# Substitutions in a minibinder against a DUF222 domain-containing protein

The binder covers a largely helical surface of a DUF222 domain-containing protein from a Pseudonocardiales bacterium. Alanines and other aliphatic residues form a nonpolar patch there, and beside it runs a more polar stretch bearing serines and arginines.

Target sequence, possibly one domain of the protein: MIPEGLAEVAPGPELARALAGIELSLLSGYDCVEVLKAQYRQVNHERARLMATMVEAGLCGVGPADDELRRMAVPDEFSADEVRAALVLTRRAADAQFWLAHDLLTRLPAVHAAMDAGVLDEPRSQSGLLSCVRRRPAGCAGGCLRGRPG

Starting minibinder sequence: GGLGKVKVKVKMKAPSEDAAFFLFAFLMSQVAEPPDEDEEDMEEFYDDLEDQYKENAEYTEDGELIINMEVSEDDKKIIEKLAKFINEFYNPQ

Modelled complex:
């Protein structure tokens, strides 16, 4: 049996709690599909939060030695290494995940918010970011929006 | 072909014209096949987006992105759903 109004529960602790109380093997086929959709919304929410956490970790992880931790305004060449070390990823994977997260949060915050609300998944958000690859003014010295797809 | 195309017109708040262009490009990515990783295909895709924006979109003095174009019925649903969310994000009640 699934809780009434499951489709209307916003992702987060309340939805996670509701999903955790469901015994999948006892569901009808119709109820399984409803639970599948709700679980997917929760996954999308958690990925959005993970992205925000990755960016924060990268911005806070490059202070001077142990007498000061300072949040940077923008990432540097070492910011993805904090993610690499923390999650035990390859350099390529850490770069891809960190810069995707950073670009979504800075250039397409509405898209990140849609993921956080459970409305979009990461593949669709990444596809959207690739479509926003920078058309910089003539003479611009750098690609401020150079993303590396994942 | 154009068979099965319908008109879509949506409005959404955007904080700047740069943001409006990025939101337009994002919406087009949701209804078009993404380019291969081939650099040449990607360049043509990006050049076409600027032309599509000029043809199908407008950023008003009131801070609204307006999109008016022909798409499939399924694509219209996707665009309308996402435009509504984007508008609520930038214009909370």
């Amino acid at each position: 049996m699934i809780p009434e109004g499951l489709a209307e529960v916003a992702p987060g602790p309340e939805l996670a709690r509701a999903l955790a109380g469901i015994e999948l093997s006892l569901l009808s086929g119709y109820d399984c599909v409803e639970v599948l959709k709700a679980q997917y919304r929760q996954v999308n929410h958690e990925r959005a939060r993970l992205m925000a956490t990755m960016v924060e970790a990268g911005l806070c992880g490059v202070g001077p030695a142990d007498d000061e931790l300072r949040r940077m305004a923008v990432p540097d060449e070492f910011s993805a290494d904090e993610v690499r070390a923390a999650l035990v990823l390859t350099r390529r994977a850490a770069d891809a995940q960190f810069w995707l997260a950073h670009d979504l949060l800075t250039r397409l915050p509405a898209v990140h918010a849609a993921m956080d609300a459970g409305v979009l998944d990461e593949p669709r958000s990444q596809s959207g970011l690739l479509s926003c690859v920078r058309r910089r003014p003539a003479g611009c010295a750098g690609g401020c929006l150079r993303g590396r797809p994942g | 072909g154009g068979l099965g195309k319908v008109k879509v017109k949506v409005k959404m708040k955007a904080p700047s014209e740069d943001a409006a262009f990025f939101l337009f490009a994002f919406l087009m990515s949701q209804v078009a096949e993404p380019p291969d990783e081939d650099e040449e295909d990607m360049e043509e895709f990006y050049d076409d987006l600027e032309d599509q924006y000029k043809e199908n979109a407008e950023y008003t003095e009131d801070g609204e992105l307006i999109i008016n174009m022909e798409v499939s019925e399924d694509d219209k649903k996707i665009i309308e759903k996402l435009a509504k969310f984007i508008n609520e994000f930038y214009n909370p009640q």

The structures and binding outcomes described here are predictions, with no experimental measurements behind them. A script chooses each substitution and applies it to the working design, meaning the best design so far. The binder has 93 residues, so every residue numbered above 100 belongs to the target.

## Helix 1 near target R107

The first variant changes A to Q at position 19 in helix 1, where alanine has no stable contact with the target. This variant is predicted to bind more avidly than the starting design, and it becomes the working design. The binder shifts, and Q19 forms a hydrogen bond to the backbone of target R107. The longer side chain probably brings an amide within reach of a partner unavailable to alanine.

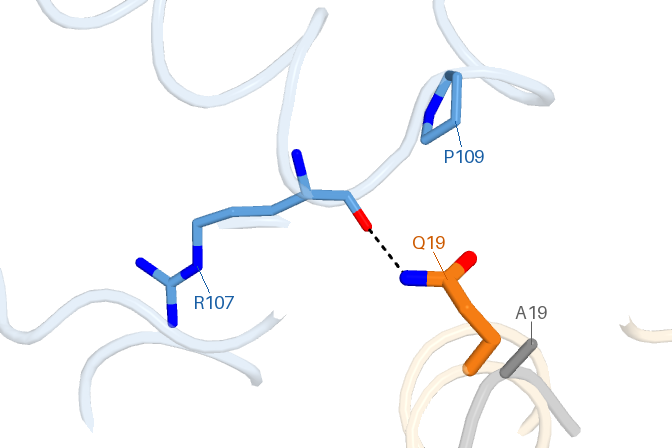
A to Q at position 19, with the old side chain in gray, the new one in orange and target R107 and P109 in blue. Dashes in these pictures mark polar contacts in a single prediction; only those that persist from model to model count as bonds in the text.

Changing Q to L at position 19 replaces the amide that bonds to R107. Set against the working design, the variant shows inferior predicted binding, and Q19 stays. Leucine only grazes target R107 and L108, although binder Y46 gains a hydrogen bond to the L130 backbone. The position appears to reward hydrogen bonding more than bulk.

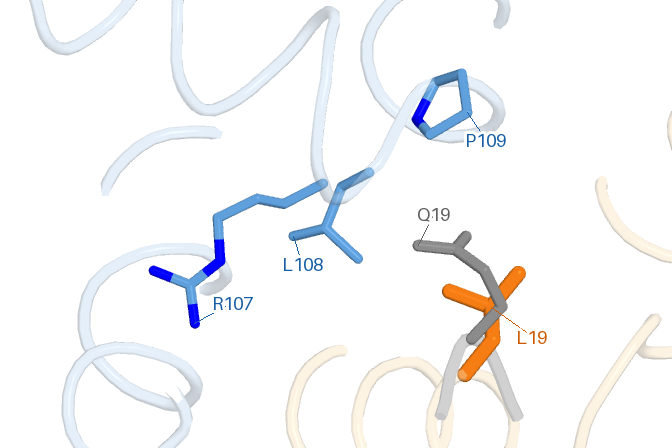
Q to L at position 19, beside target R107, L108 and P109.

## Helices 1 and 3 on the nonpolar patch

In helix 3, F to I at position 85 replaces a ring lying across target A113, A114 and A117. The substitution is a predicted setback for binding and is dropped. Isoleucine contacts A114 and V119, and the binder moves so that its F21 meets target R136. A short, branched side chain probably covers the three alanines less well than a flat ring.

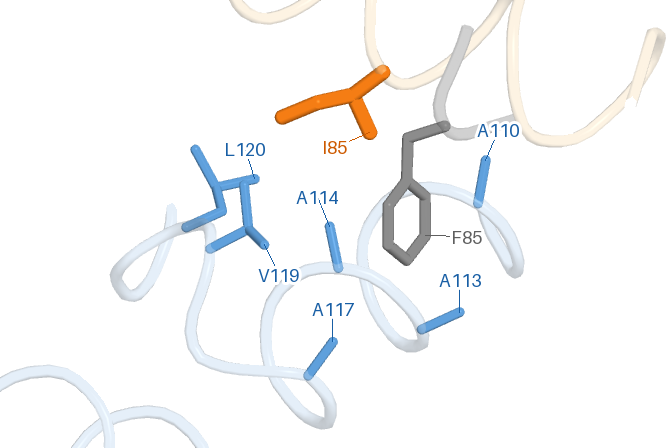
F to I at position 85, with target A113, A114, A117 and V119.

The next variant changes F to M at position 26, a helix 1 residue resting against target V111, L120 and G128. With this substitution, computed affinity slips, so F26 remains. In the shifted complex, methionine reaches V111 and G128 but not L120, suggesting that a slim, flexible chain fills this site less completely.

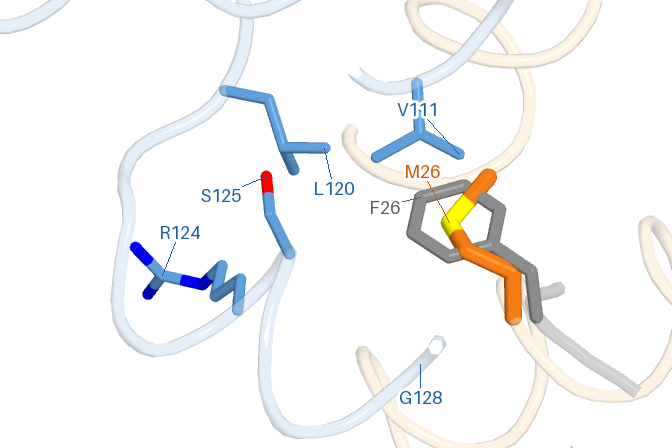
F to M at position 26, among target V111, L120, R124 and G128.

Back in helix 3, I to W at position 86 enlarges a side chain that touches target A110. The model says this weakens the interface, and I86 is kept. Tryptophan retains the contact and adds a hydrogen bond to the A110 backbone, but the binder moves and its F22 trades target C132 for L108. Accommodating the indole may cost more than the bond returns.

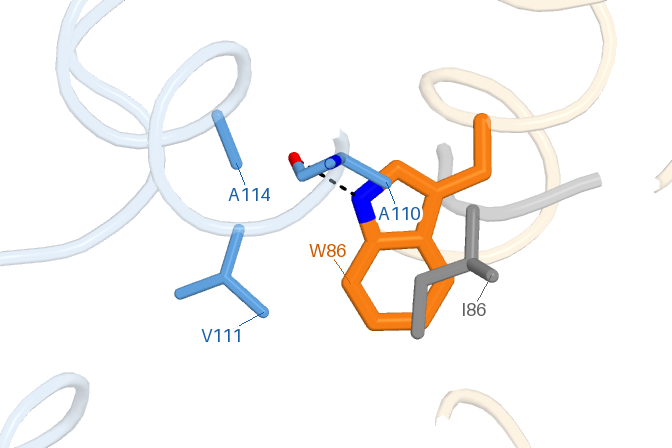
I to W at position 86, near target A110, V111 and A114.

## Helix 2 and the end of helix 3

In helix 2, Y to H at position 46 replaces a ring that contacts target L130 and S131. The variant is expected to bind more avidly than the working design and is carried forward. H46 sits against S131 and R134 and forms hydrogen bonds to the backbone of L130, S131 and V133. The binder repositions, and its E50 gains a salt bridge with R134. A smaller ring with polar nitrogens plausibly suits the backbone exposed where the target helix gives way to a loop.

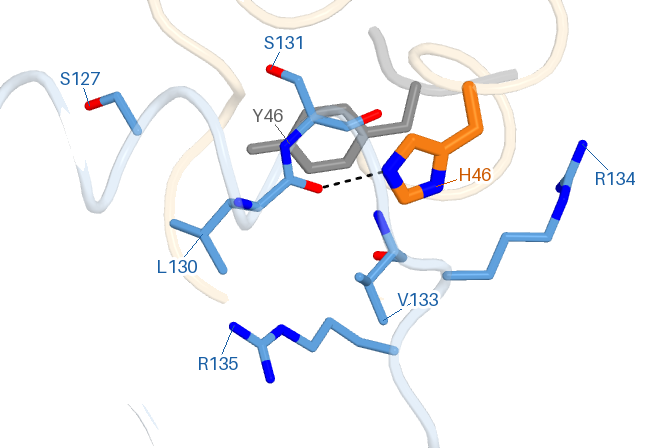
Y to H at position 46, with target L130, S131, V133 and R134.

Near the binder's C terminus, Y to M at position 90 replaces a ring that leans on target A110. Compared with the working design, the variant's predicted binding is far inferior, and Y90 stays. The binder can no longer be placed reliably, so new contacts cannot be assigned. The ring may help seat the end of helix 3, though its modest contact does not explain so large a loss.

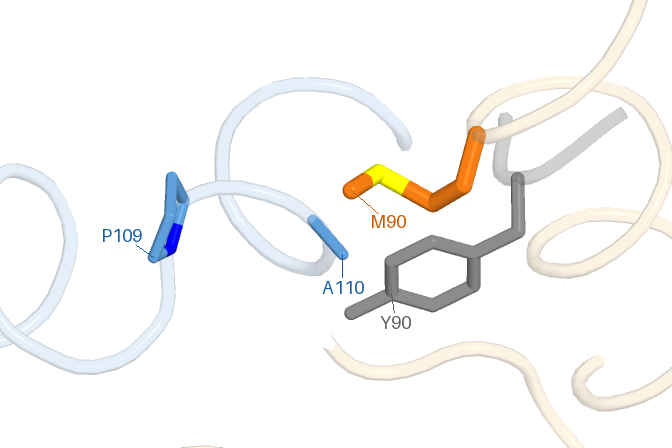
Y to M at position 90, beside target P109 and A110.

In helix 2, E to W at position 43 replaces a glutamate that forms a salt bridge with target R134. In the model this is a setback for binding, and it is not retained. Tryptophan lies against R135, and the binder settles differently, gaining some contacts while its A25 loses S131 and its F26 loses G128. The new packing apparently does not make up for the charge pair.

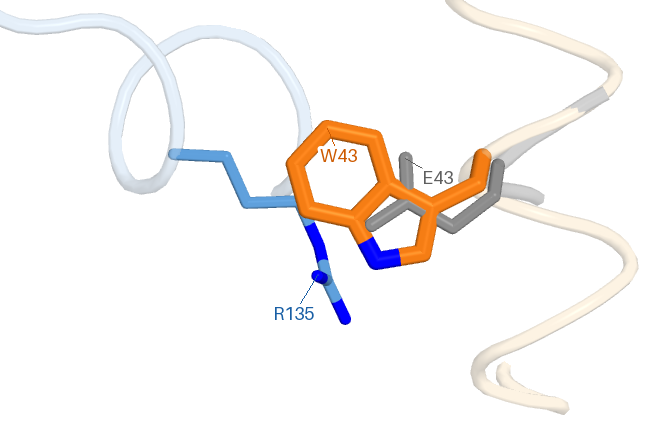
E to W at position 43, near target R135, with the previous binder superimposed on the new pose.

Changing F to Y at position 89 adds a hydroxyl to the helix 3 ring covering target P109, A110 and A113. Predicted affinity is essentially preserved, and the working design keeps F89. Tyrosine covers the same residues, which suggests that the ring does the work and the hydroxyl is merely tolerated.

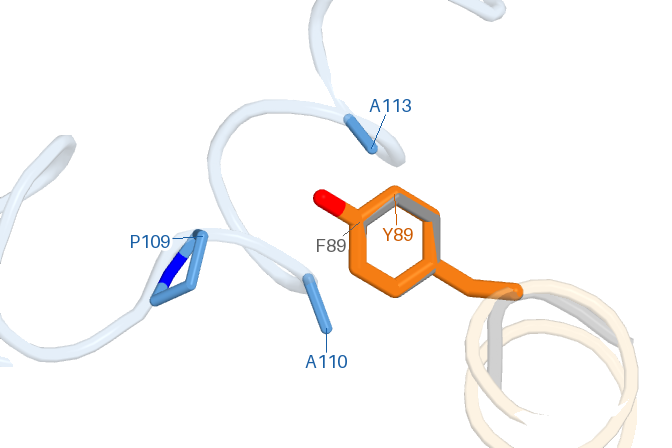
F to Y at position 89, over target P109, A110 and A113.

## Helix 2 along the arginine loop

The next substitution is M to Y at position 42, where methionine only brushes target L130. The model says it strengthens the interface, and the variant becomes the working design. Y42 forms a hydrogen bond to the backbone of target R135, while binder F26, P34 and E37 gain contacts with L108, L130 and R135, respectively. The rigid ring probably presents its hydroxyl to the loop and helps the neighboring interface settle.

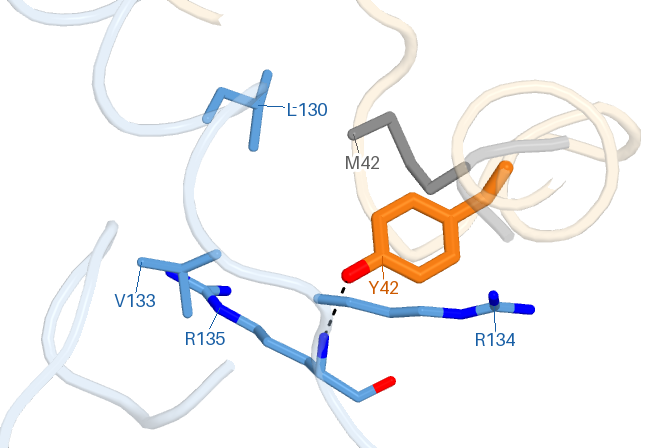
M to Y at position 42, with target L130, V133, R134 and R135.

Further along the helix, D to F at position 47 replaces another salt-bridge partner of target R134. This variant is predicted to bind far less avidly than the working design and is discarded. Phenylalanine makes only glancing contact with R135, and the displaced binder loses packing at C132, L108 and S127, despite a new backbone hydrogen bond between its Q30 and R124. The charge pair may hold helix 2 in register.

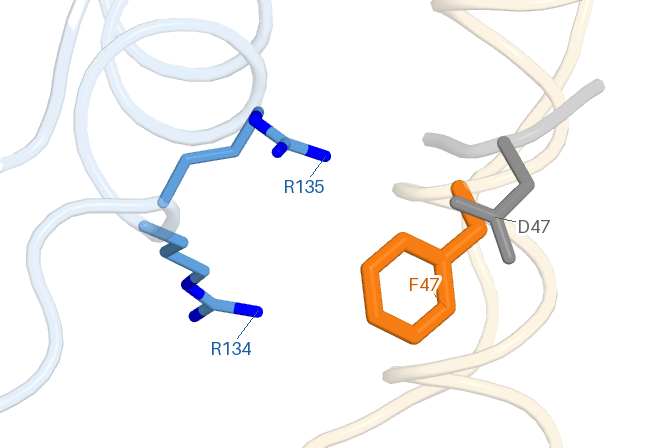
D to F at position 47, beside target R134 and R135.

Changing H to F at position 46 replaces the imidazole resting against target S131 and R134. Set against the working design, the variant shows inferior computed binding, so H46 stays. Phenylalanine touches the same residues, but the binder shifts, its A25 leaving S131 and C132 and its F26 leaving L108. Histidine's earlier hydrogen bonds are not evident in the current working design, so its advantage over both tyrosine and phenylalanine may lie in size and general polarity.

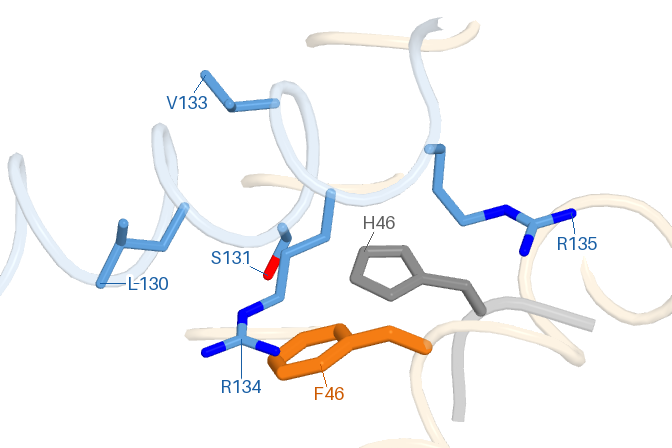
H to F at position 46, with target L130, S131, V133 and R134.

The D to W substitution at position 47 puts an indole in place of the carboxylate paired with target R134. It is a large predicted setback for binding, and D47 remains. Tryptophan finds no lasting partner, and as the binder moves, its A25 and F26 again lose contacts. The similar results for two aromatic residues point to the missing negative charge, though added bulk may contribute.

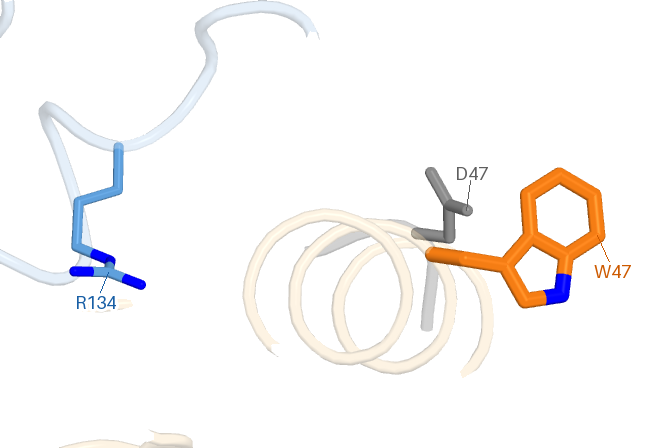
D to W at position 47, near target R134.

## Helix 3 over the target alanines

The F to Y substitution at position 89 recurs, now with Y42 present and the original ring still on target P109, A110 and A113. Modelled affinity is again about the same, and F89 is kept. Tyrosine makes the same contacts, consistent with a hydroxyl that neither clashes nor finds a useful partner.

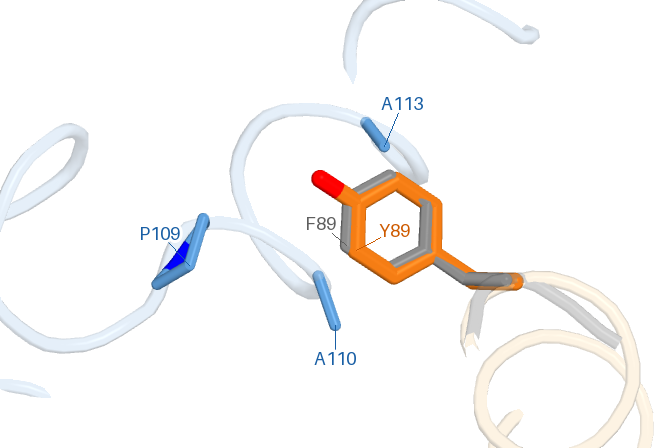
F to Y at position 89, with target P109, A110 and A113.

Changing F to N at position 89 sets a small amide in place of the ring on that proline and alanine surface. The model says this greatly weakens the interface, and the variant is dropped. No dependable bound arrangement emerges. Since tyrosine is tolerated, the likely cause is loss of the broad ring face, which asparagine cannot supply.

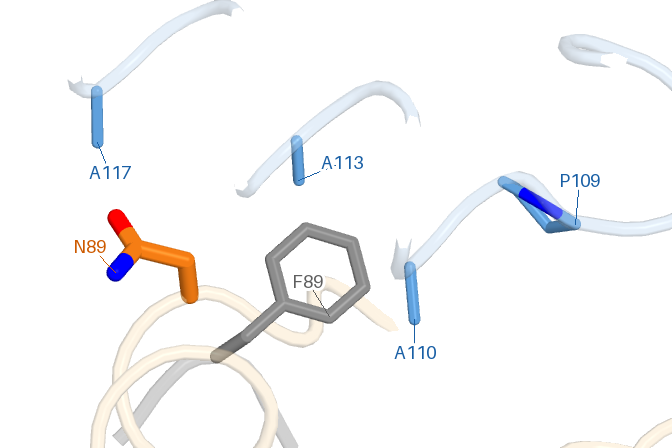
F to N at position 89, near target P109, A110, A113 and A117.

One turn away, F to W at position 85 enlarges the ring on target A113, A114 and A117. The variant is expected to bind much less avidly than the working design, which retains F85. Tryptophan keeps those contacts and adds V119, while binder K81 loses its own contact with V119. These changes hardly explain the size of the loss, but together with the isoleucine result they suggest a close fit to phenylalanine's shape.

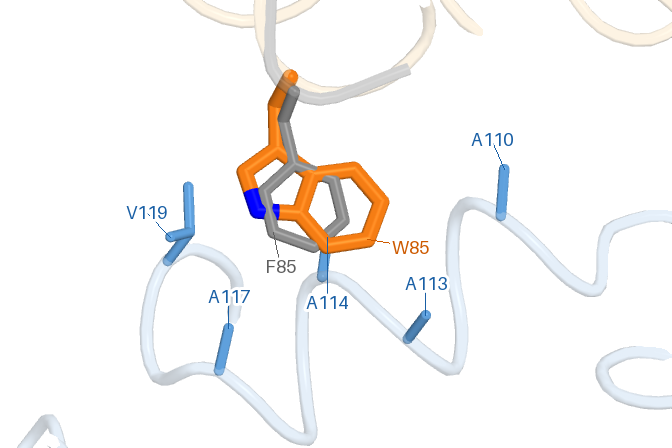
F to W at position 85, with target A113, A114, A117 and V119.

## Helix 2 facing target S131 to R134

The E to K substitution at position 43 reverses the charge of a residue joined to target R134 by a salt bridge and a backbone hydrogen bond. Against the working design, predicted binding is far inferior, and E43 stays. Lysine makes no stable target contact. The binder shifts and its P34 leaves S127 and L130, although H46 gains a bond to the S131 backbone. As with tryptophan, the charge pair is gone, and repulsion from the arginines probably adds to the cost.

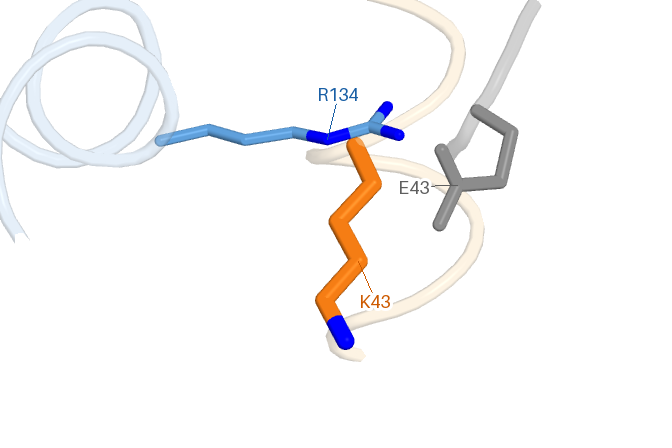
E to K at position 43, near target R134, with the previous binder superimposed on the new pose.

Changing F to L at position 45 replaces a ring lying against target S131. With this substitution, computed affinity falls sharply, and F45 is kept. Leucine contacts C132 instead, binder S29 and P34 lose their packing against S127, and Q30 loses a hydrogen bond to R124. The ring may brace the binder in the orientation that those contacts require.

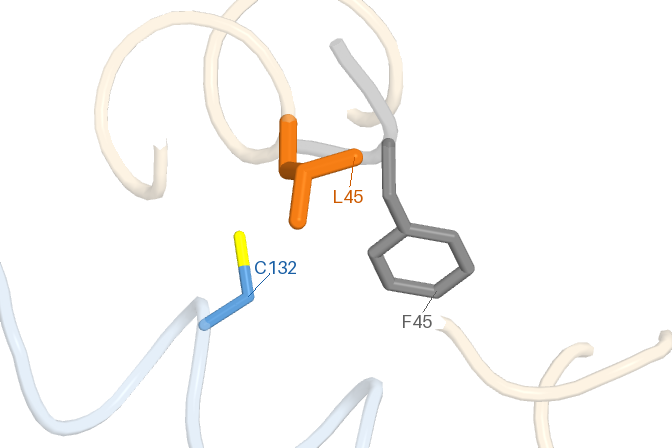
F to L at position 45, near target C132, with the previous binder superimposed on the new pose.

## The interface as a whole

The best design carries A to Q at position 19, M to Y at position 42 and Y to H at position 46. It is predicted to bind far better than the starting design, and its interface is modelled with confidence.

Final sequence: GGLGKVKVKVKMKAPSEDQAFFLFAFLMSQVAEPPDEDEEDYEEFHDDLEDQYKENAEYTEDGELIINMEVSEDDKKIIEKLAKFINEFYNPQ

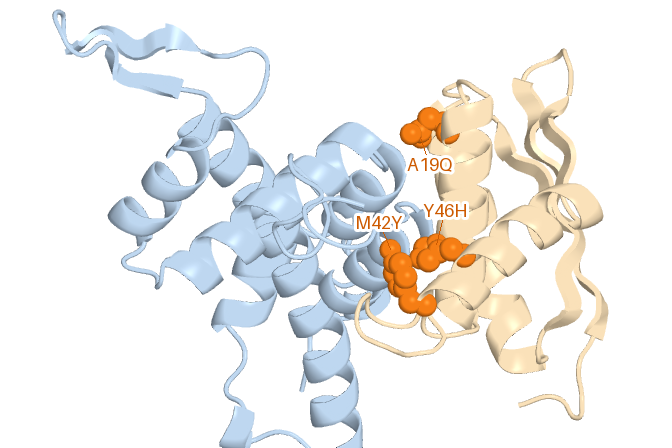
The final complex, with the target in pale blue, the binder in pale orange and side chains that differ from the start as orange spheres.

On the nonpolar patch, the predictions favor well-fitted rings: binder F26 against target L108, V111, L120 and G128, F85 across the alanines, F or Y at position 89, and Y90 beside I86 on A110. They also favor F45 against target S131. Along the margins, they prefer polar side chains suited to exposed backbone, with Q19 bonding to R107, Y42 bonding to R135 and the compact H46 next to S131 and R134. Target R134 is best served by acidic residues at binder positions 43 and 47.

The predictions argue against exchanging those acids for aromatic residues, placing a positive charge at position 43, or replacing the packing rings with smaller or more flexible side chains. They also disfavor tryptophan at positions 85 and 86, even though it adds local contacts.